Interviewer: The target is an HTH merR-type domain-containing protein from the Terrabacteria group: MRITEAAKRLGMSPRMLRYRESLGLLPPVREQGAHRRFGPEELSAVAQGVELERRFDISPGELAFALRVLSEPAVAQAVRDLGLRIGRLQAPRRALDFEKEKALRLLQGRTGPARPGHGAEPAGHADRRPPDRSWE

The starting antibody Fv is: VH: EVQLVQSGAEVKKPGASVKVSCKASGYTFTDFYTHWVRQAPGQGLEWIGGIFPGDGRTVYRRKFQGRVTMTADTSTSTVYMELSSLRSEDTAVYYCARLTFDNALDVWGQGTLVTVSS VL: DVQVTQSPSSLSASVGDRVTITCRSSQSRPSGNRNNYFSWYLHKPGKAPQLLIYEDTNRASGVPDRFSGSGSGTDFTLTISSLQPEDFATYYCMQTRGSRATFGQGTKVEIK

This is the structural model for those sequences.
Amino acid sequence: MRITEAAKRLGMSPRMLRYRESLGLLPPVREQGAHRRFGPEELSAVAQGVELERRFDISPGELAFALRVLSEPAVAQAVRDLGLRIGRLQAPRRALDFEKEKALRLLQGRTGPARPGHGAEPAGHADRRPPDRSWE
Amino acid sequence: EVQLVQSGAEVKKPGASVKVSCKASGYTFTDFYTHWVRQAPGQGLEWIGGIFPGDGRTVYRRKFQGRVTMTADTSTSTVYMELSSLRSEDTAVYYCARLTFDNALDVWGQGTLVTVSS
Amino acid sequence: DVQVTQSPSSLSASVGDRVTITCRSSQSRPSGNRNNYFSWYLHKPGKAPQLLIYEDTNRASGVPDRFSGSGSGTDFTLTISSLQPEDFATYYCMQTRGSRATFGQGTKVEIK
């Protein structure tokens, strides 16, 4: 079916359906030729996305970014690094256990075993620049 | 054609329960919330809650929490709303309606009059 | 739940008048296109409510172009540009947040 009929069936404006498509929230399946086609698979994918937005109180743009985090290792790593820096995420338990054990040995005798590297990476010490206020 | 067809009028005593059905046709039942809305005599429209038949998830207005239960039967494309511990204030016309993806109620059932009287 | 305040509660107007009805949400609409748009309904006695406006400004199928919706971050408005005899009805706005919904109190429009 064409985009305008698909939008009507969903009770969504064609503009909103195209917006979600532009964010990558629909499967990329298309007929070659003059017309875009929406099938049951595309409609079901929109339904699932809208339900996630309702359930978690997020926008289509926020959902799209979440999908980028899941699909793009560089984005995932950048977001994880921020989470570790601000304390919303925790380092793996094994790394924390090594740091605790190393500290304990240093306190007891000053001759502890070789330090494990995990969790010893510089904590999220990055120069935090003030936010740009142009967004309002 | 998208349609919602509701069960017939009910007369109940205070303290009883009522179960109203809403049969859907012409669309993918599991992709849309079905909401319930009532209008008591001389009053405005009042949202009661909704159900997502795809996984059975419900949302209820806090006023009705504990007295309302919504269920869905995907094999018959039918939603049920049960309201318990009925009071005279529950006398109303009860509507089911489909929630669109842009959160509008575009298709409504014909309404079910529930009368609660001694 | 979001509270929605609708005004006026009633009005009387003549055929041909411009009529304006306003809804205000207790919560500002969040940035982005979160699913918390306003919609408008017409309700006549003995009939099911009828969707007029969805997504703040879009007319539902078959709704005459004299009906329009508009809004800002403070208020959402239904306008009937030239009132017709068949427009005698009670009008409701509705706003959602997540999958939860709230109706305004309603506006009864009476034709003089």

Designer: All structures and binding outcomes here are computed predictions, with no experiment behind them.

Interviewer: With the binder's heavy chain (HC) and light chain (LC) each numbered sequentially, tell me whether HC Arg98→Lys with LC Gly98→Arg affects binding.

Designer: It doesn't appear to in the prediction, so the starting sequence remains the working design. LC Arg98 hydrogen-bonds to the backbone of target Arg55 and rests against target Asp57, while HC Lys98 makes no steady contact. Packing against target Ala47 and Glu51 is lost elsewhere, which may cancel the gain.

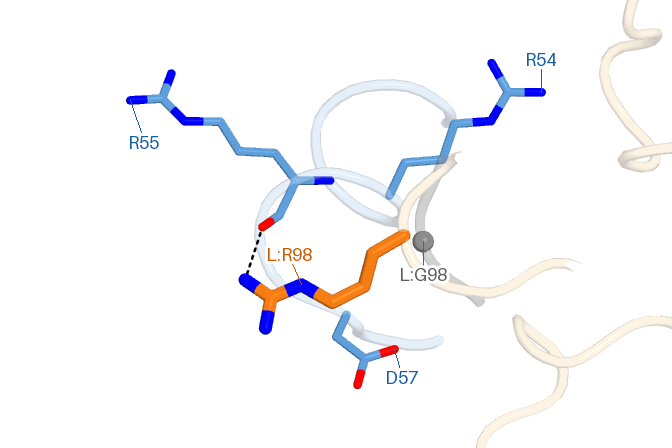
LC Gly98→Arg beside target Arg54, Arg55 and Asp57, with the old side chain gray, the new one orange and target residues blue. The close-ups each come from a single predicted structure, whose polar contacts are dashed; a bond that most other predictions lack is treated as absent in the text.

Interviewer: I'm curious whether LC Tyr54→Trp with LC Ser61→Thr leaves the target bound more firmly.

Designer: No, about as firmly by prediction, and neither is kept. The larger ring at LC 54, a framework position, lies against target Met12 and Ser13, which tyrosine only grazes. However, LC Glu55 loses its hydrogen bond to that serine. LC 61 has no lasting contact either way.

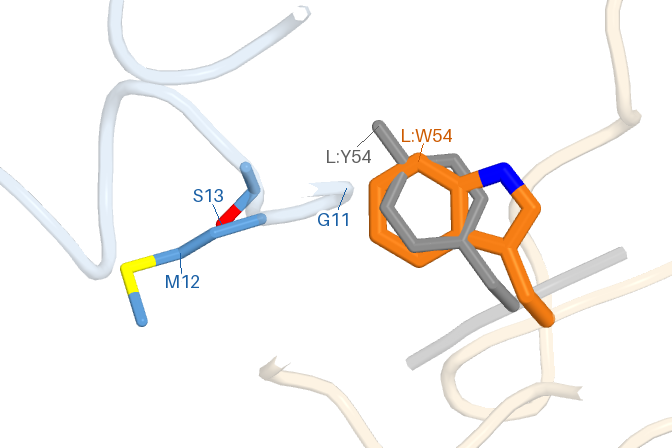
LC Tyr54→Trp with target Gly11, Met12 and Ser13.

Interviewer: Give me a call on HC Asp31→Tyr with HC Phe52→Tyr: keep, cut, or indifferent?

Designer: Keep both; predicted binding improves. In CDR-H1, HC Asp31 reaches only target Ala47, whereas tyrosine spreads along the helix over target Leu43, Ser44 and Ala47. HC Tyr52 meets target Glu51 as phenylalanine does. A broad ring covering a largely nonpolar patch is the likelier explanation, though the two mutations aren't separated.

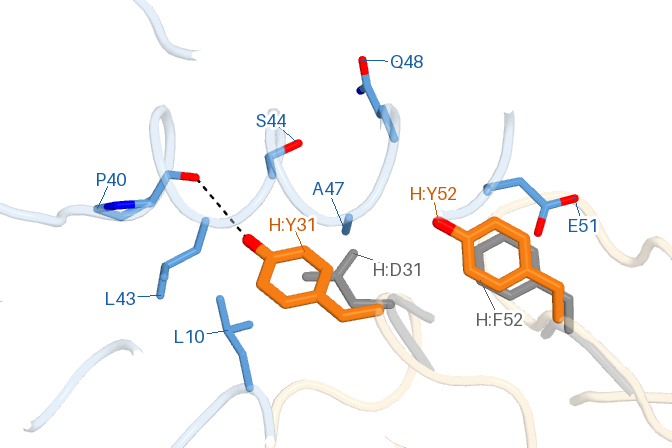
HC Asp31→Tyr and HC Phe52→Tyr with target Leu43, Ser44, Ala47 and Glu51.

Interviewer: Does a variant with HC Tyr31→Phe, HC Tyr33→Leu, HC Phe101→Arg and LC Arg34→Lys outperform the working design?

Designer: No, it is predicted to underperform badly and is dropped. No reliable binding pose emerges, so only the old contacts offer clues. HC Phe101, in CDR-H3, sits among target Leu10, Met12, Val46, Ala47 and Val50, a hydrophobic pocket where burying a charge is probably costly. Leucine also cannot reproduce the hydrogen bond from HC Tyr33 to target Glu51. Any of the four could contribute.

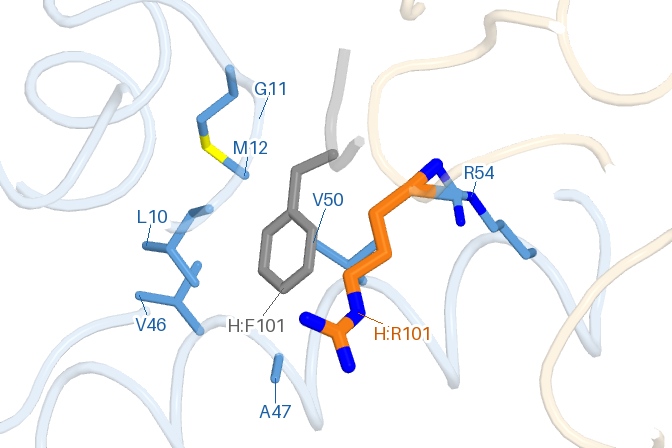
HC Phe101→Arg with target Leu10, Met12, Val46, Ala47 and Val50.

Interviewer: How does HC Thr100→Gly with LC Arg34→His compare with the working design in affinity?

Designer: It falls short in predicted affinity, so neither stays. LC His34 touches target Ser59 and Glu62 but gives up arginine's salt bridge to that glutamate. HC Gly100 retains the backbone hydrogen bond to target Arg54 while losing threonine's contact with target Gly11. HC Tyr33 also lets go of target Glu51 and Arg54, and these losses plausibly add up.

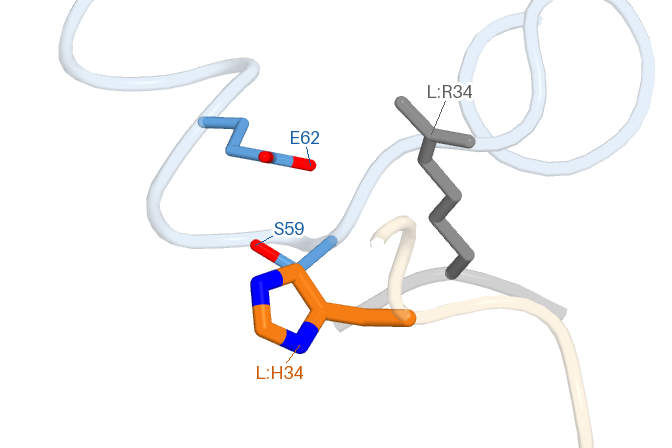
LC Arg34→His with target Ser59 and Glu62, the old binder laid onto the new pose.

Interviewer: Tell me whether combining HC Tyr31→Val, HC Leu99→Asp, LC Arg34→Ile and LC Ser99→Gly affects binding.

Designer: It seems to: predicted binding weakens, and the set is discarded. Of tyrosine's helix contacts, HC Val31 holds only target Ala47. The binder shifts, and LC Ile34 lies against target Met16, with the salt bridge to target Glu62 gone. HC Asp99 forms a new one with target Arg54, apparently too little compensation. LC 99 only brushes that arginine, before and after.

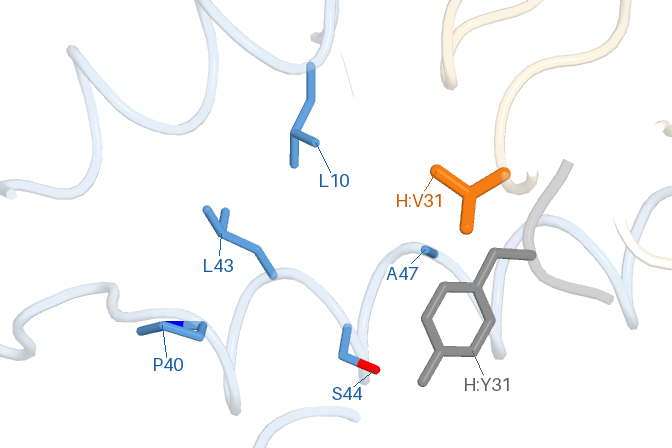
HC Tyr31→Val with target Leu43, Ser44 and Ala47.

Interviewer: Does HC Asp102→Leu with LC Asn35→Lys leave the target bound more firmly?

Designer: No, far less firmly in the prediction, with no dependable pose, so both are rejected. HC Asp102 hydrogen-bonds to the backbone of target Ser13, which a leucine side chain cannot do. LC Asn35 lies against target Arg54, where lysine would bring two positive charges together. Either could explain the drop.

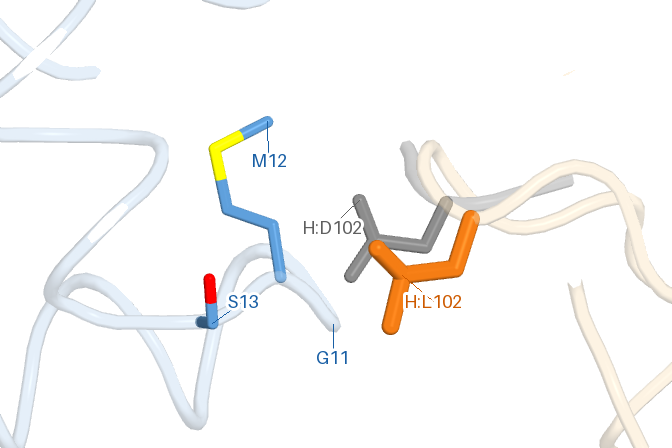
HC Asp102→Leu with target Gly11, Met12 and Ser13.

Interviewer: Keep, cut, or indifferent on HC Arg57→Tyr, HC Thr100→Ser, HC Phe101→Leu and LC Asn36→Tyr?

Designer: Cut; predicted binding worsens sharply. The mutations remove the salt bridge from HC Arg57 to target Glu51, shrink two CDR-H3 residues at the pocket, and add bulk at LC 36, which has no steady target contact beforehand. The variant cannot be placed with confidence, so the contacts don't identify the cause.

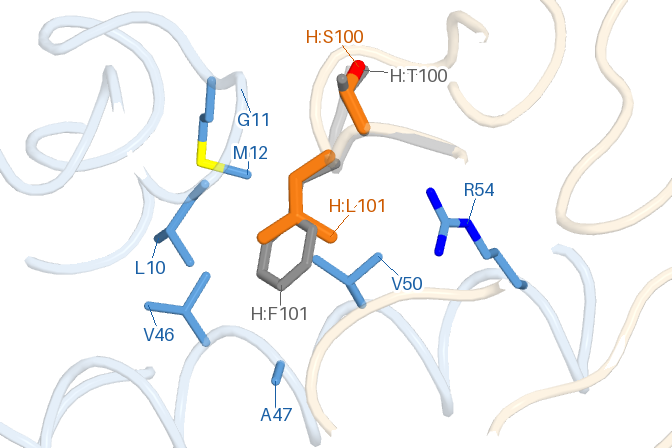
HC Phe101→Leu and HC Thr100→Ser with target Leu10, Gly11, Met12 and Arg54, the variant laid onto the earlier design's pose.

Interviewer: Do HC Thr100→Ser and HC Phe101→Leu by themselves outperform the working design?

Designer: No, the two designs are predicted to perform alike, and the pair isn't adopted. HC Ser100 preserves threonine's contacts. HC Leu101 still nestles among target Leu10, Met12, Ala47 and Val50, its backbone hydrogen bond moving from target Leu10 to Gly11. The pocket apparently needs no aromatic ring, and the previous trial's drop probably involves HC Tyr57 or LC Tyr36.

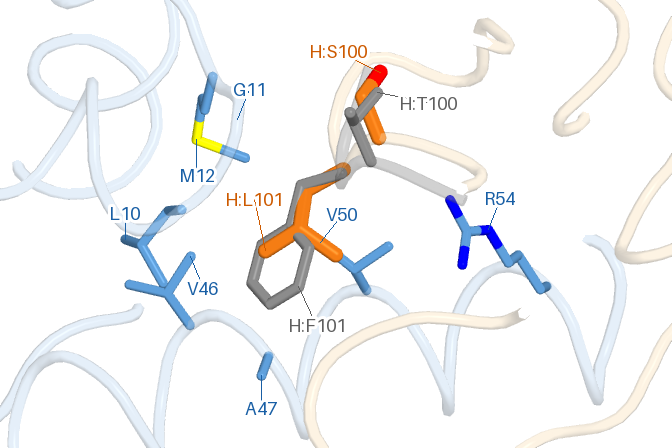
HC Phe101→Leu and HC Thr100→Ser with target Leu10, Gly11, Met12, Val50 and Arg54.

Interviewer: I would like to know how HC Tyr31→Ser with LC Asn33→Met compares in affinity.

Designer: Its predicted affinity falls far short, so the working design stands. Serine loses all of tyrosine's contacts with target Leu43, Ser44 and Ala47, and the pose moves. LC Met33 finds no stable partner, where asparagine skims target Ser59. This again suggests that the helix favors a large side chain at HC 31, although the methionine may contribute.

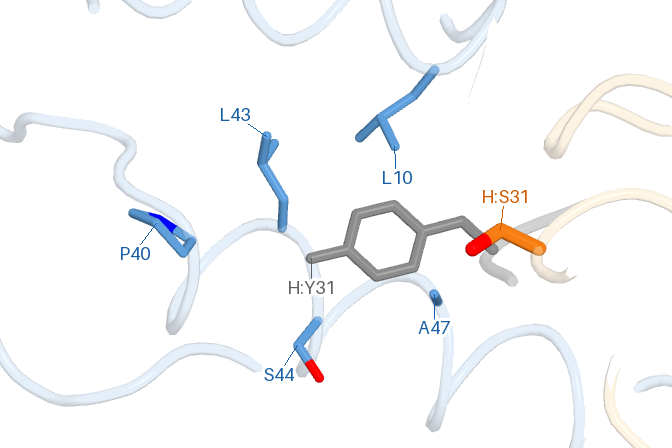
HC Tyr31→Ser with target Leu43, Ser44 and Ala47.

Interviewer: Tell me whether HC Asp55→Ser, HC Arg57→Tyr, HC Phe101→Leu and LC Asn33→Ser together affect binding.

Designer: They seem to: predicted binding improves, and all four enter the working design. Two like-charge pairings disappear from CDR-H2: HC Asp55 near target Glu51, and HC Arg57 near target Arg55. HC Ser55 now hydrogen-bonds to target Arg55 and HC Tyr57 leans on it, although target Glu51 loses a salt bridge and a hydrogen bond. HC Leu101 occupies the pocket, and LC Ser33 has no steady contact.

Relief of repulsion is a plausible reason, but no mutation is isolated. Since HC Tyr57 is tolerated here, LC Tyr36 becomes the main suspect in the earlier trial containing both.

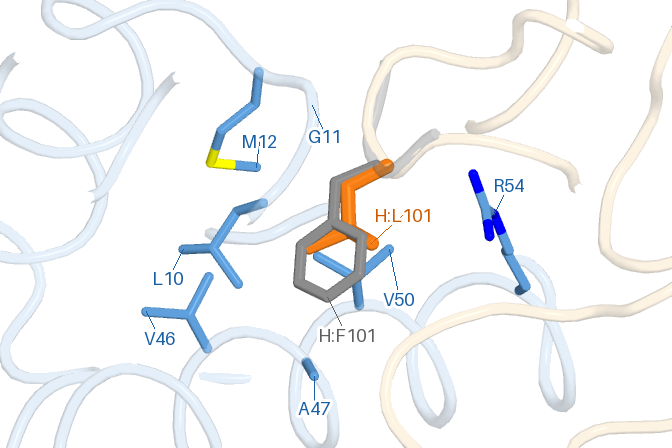
HC Phe101→Leu with target Leu10, Gly11, Met12, Val46, Val50 and Arg54.

Interviewer: I'm curious whether HC Phe29→Ile with HC Tyr57→Gly holds the target more firmly.

Designer: Yes, more firmly by prediction, and both are carried forward. The contacts don't readily explain it. HC 29 has no steady target contact in either form, and both HC 57 and HC Ser55 lose their hold on target Arg55. HC Leu101 does gain a backbone hydrogen bond with target Leu10 and contact with target Ala47, so the loops may settle better around the pocket.

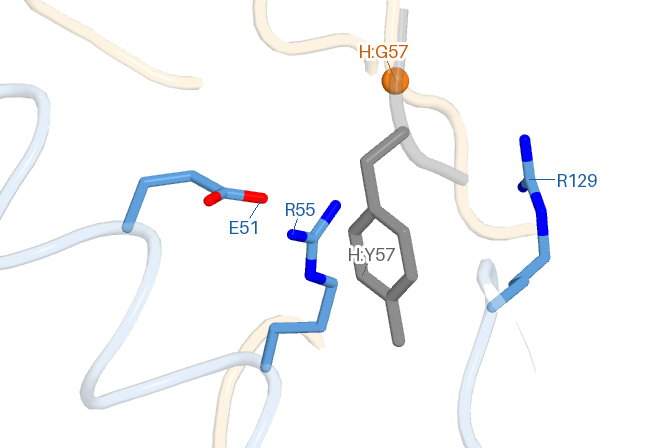
HC Tyr57→Gly with target Glu51, Arg55 and Arg129.

Interviewer: Your call on HC Tyr33→His with HC Ser55→Met: keep, cut, or indifferent?

Designer: Indifferent; predicted binding is flat, so neither is taken up. HC His33 hydrogen-bonds to target Glu51, which tyrosine by now hardly reaches. HC Met55 lies across target Gln48, Glu51 and Leu52, where serine has no lasting contact. The pose also shifts, and it is unclear why the added contacts bring no benefit.

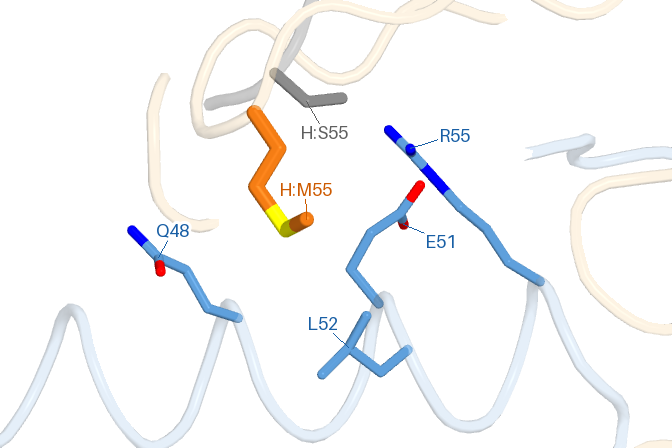
HC Ser55→Met with target Gln48, Glu51, Leu52 and Arg55.

Interviewer: Does HC Thr58→Tyr with HC Leu101→Met outperform the working design?

Designer: No, it is expected to underperform and is set aside. Methionine reproduces leucine's pocket contacts and backbone hydrogen bonds, and HC 58 engages nothing steadily either way. The binder moves, however, and HC Tyr31 slips off target Leu10. Ordering the more flexible methionine may carry a cost, but the contacts explain little.

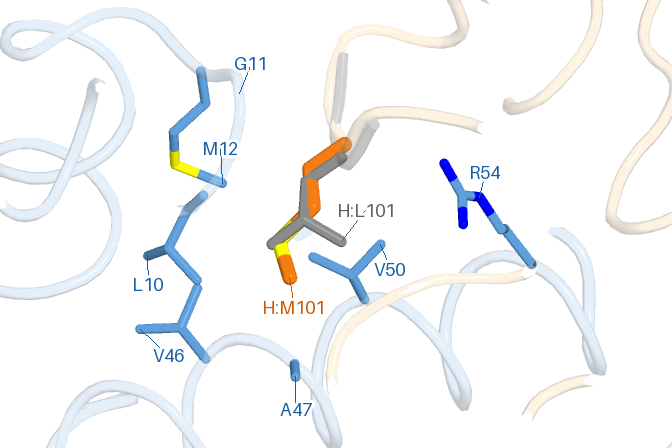
HC Leu101→Met with target Leu10, Gly11, Met12, Ala47 and Val50.

Interviewer: How does HC Tyr31→Phe with HC Leu101→Ile compare in affinity?

Designer: It falls far below the working design in the prediction, so both go. HC Phe31 loses only target Ser44, but HC Ile101 retains just target Val50 and forfeits both backbone hydrogen bonds. As the pose shifts, its CDR-H3 neighbors lose contacts with target Gly11 and Met12. Isoleucine branches closer to the backbone than phenylalanine, leucine or methionine, which may keep the loop from seating, though the pair isn't separated.

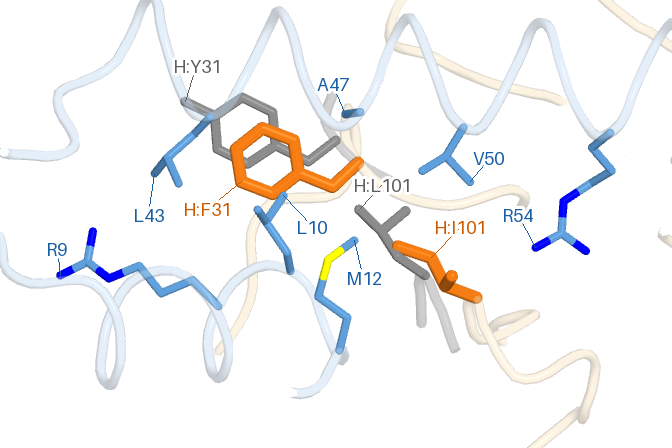
HC Leu101→Ile and HC Tyr31→Phe with target Leu10, Met12, Leu43, Ala47 and Val50.

Interviewer: Tell me whether HC Thr100→Gln with HC Asp102→Gln affects binding.

Designer: It seems to: computed binding weakens greatly, and neither is retained. HC Gln102 adds a hydrogen bond to the backbone of target Met12 and touches target Gly11, a contact HC 100 loses. Between them, HC Leu101 gives up its backbone bond to target Gly11 and its contact with target Ala47. Longer flanking side chains may disturb its fit.

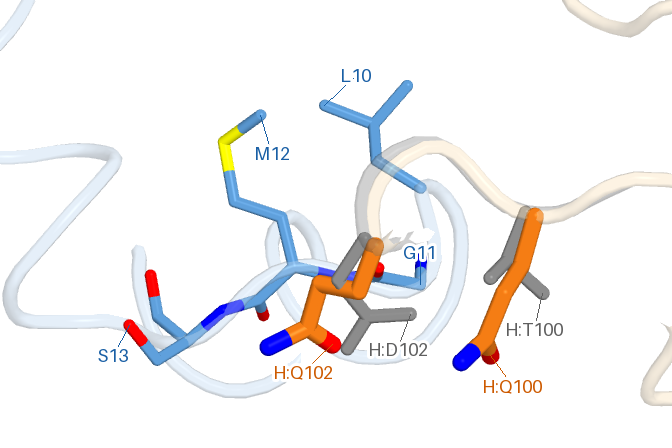
HC Asp102→Gln and HC Thr100→Gln with target Leu10, Gly11, Met12 and Ser13.

Interviewer: Which design is best overall?

Designer: The one carrying HC Phe29→Ile, Asp31→Tyr, Phe52→Tyr, Asp55→Ser, Arg57→Gly and Phe101→Leu, plus LC Asn33→Ser. It is predicted to bind far better than the start, with moderate confidence in the interface.

Its sequence is: VH: EVQLVQSGAEVKKPGASVKVSCKASGYTITYFYTHWVRQAPGQGLEWIGGIYPGSGGTVYRRKFQGRVTMTADTSTSTVYMELSSLRSEDTAVYYCARLTLDNALDVWGQGTLVTVSS VL: DVQVTQSPSSLSASVGDRVTITCRSSQSRPSGSRNNYFSWYLHKPGKAPQLLIYEDTNRASGVPDRFSGSGSGTDFTLTISSLQPEDFATYYCMQTRGSRATFGQGTKVEIK

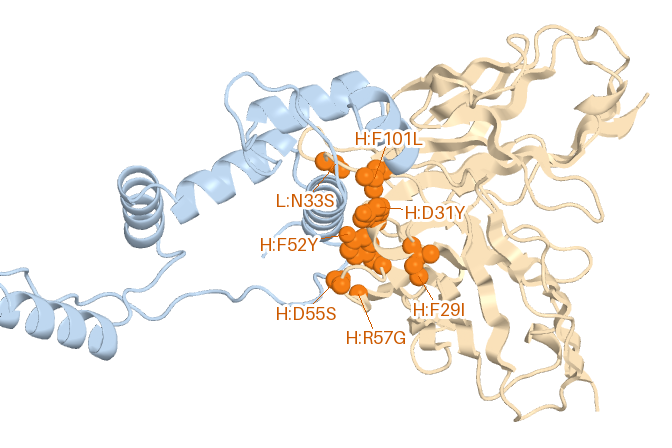
The whole final complex, with the target pale blue, the binder pale orange and side chains that differ from the start as orange spheres.

Interviewer: What does this target want from a binder?

Designer: The predictions favor two heavy-chain anchors. One is leucine or phenylalanine at HC 101, in the pocket of target Leu10, Met12, Ala47 and Val50, with CDR-H3 bonding backbone to backbone along target Leu10 and Gly11. Short polar neighbors suit it: threonine or serine at HC 100 and aspartate at HC 102. The other is tyrosine at HC 31, covering target Leu10, Leu43, Ser44 and Ala47.

Around these, they favor polar partners. HC Asn103 hydrogen-bonds to target Arg54, LC Arg34 pairs with target Glu62, and LC Ser33 and Asn35 hydrogen-bond to target Asp57. Uncharged residues suit HC 55 and 57, near the target's mixed charges at Glu51 and Arg55.

The things to avoid, all inferred from combined mutations, are arginine or isoleucine at HC 101, bulkier residues flanking it, small side chains at HC 31, loss of arginine at LC 34, lysine at LC 35 and tyrosine at LC 36.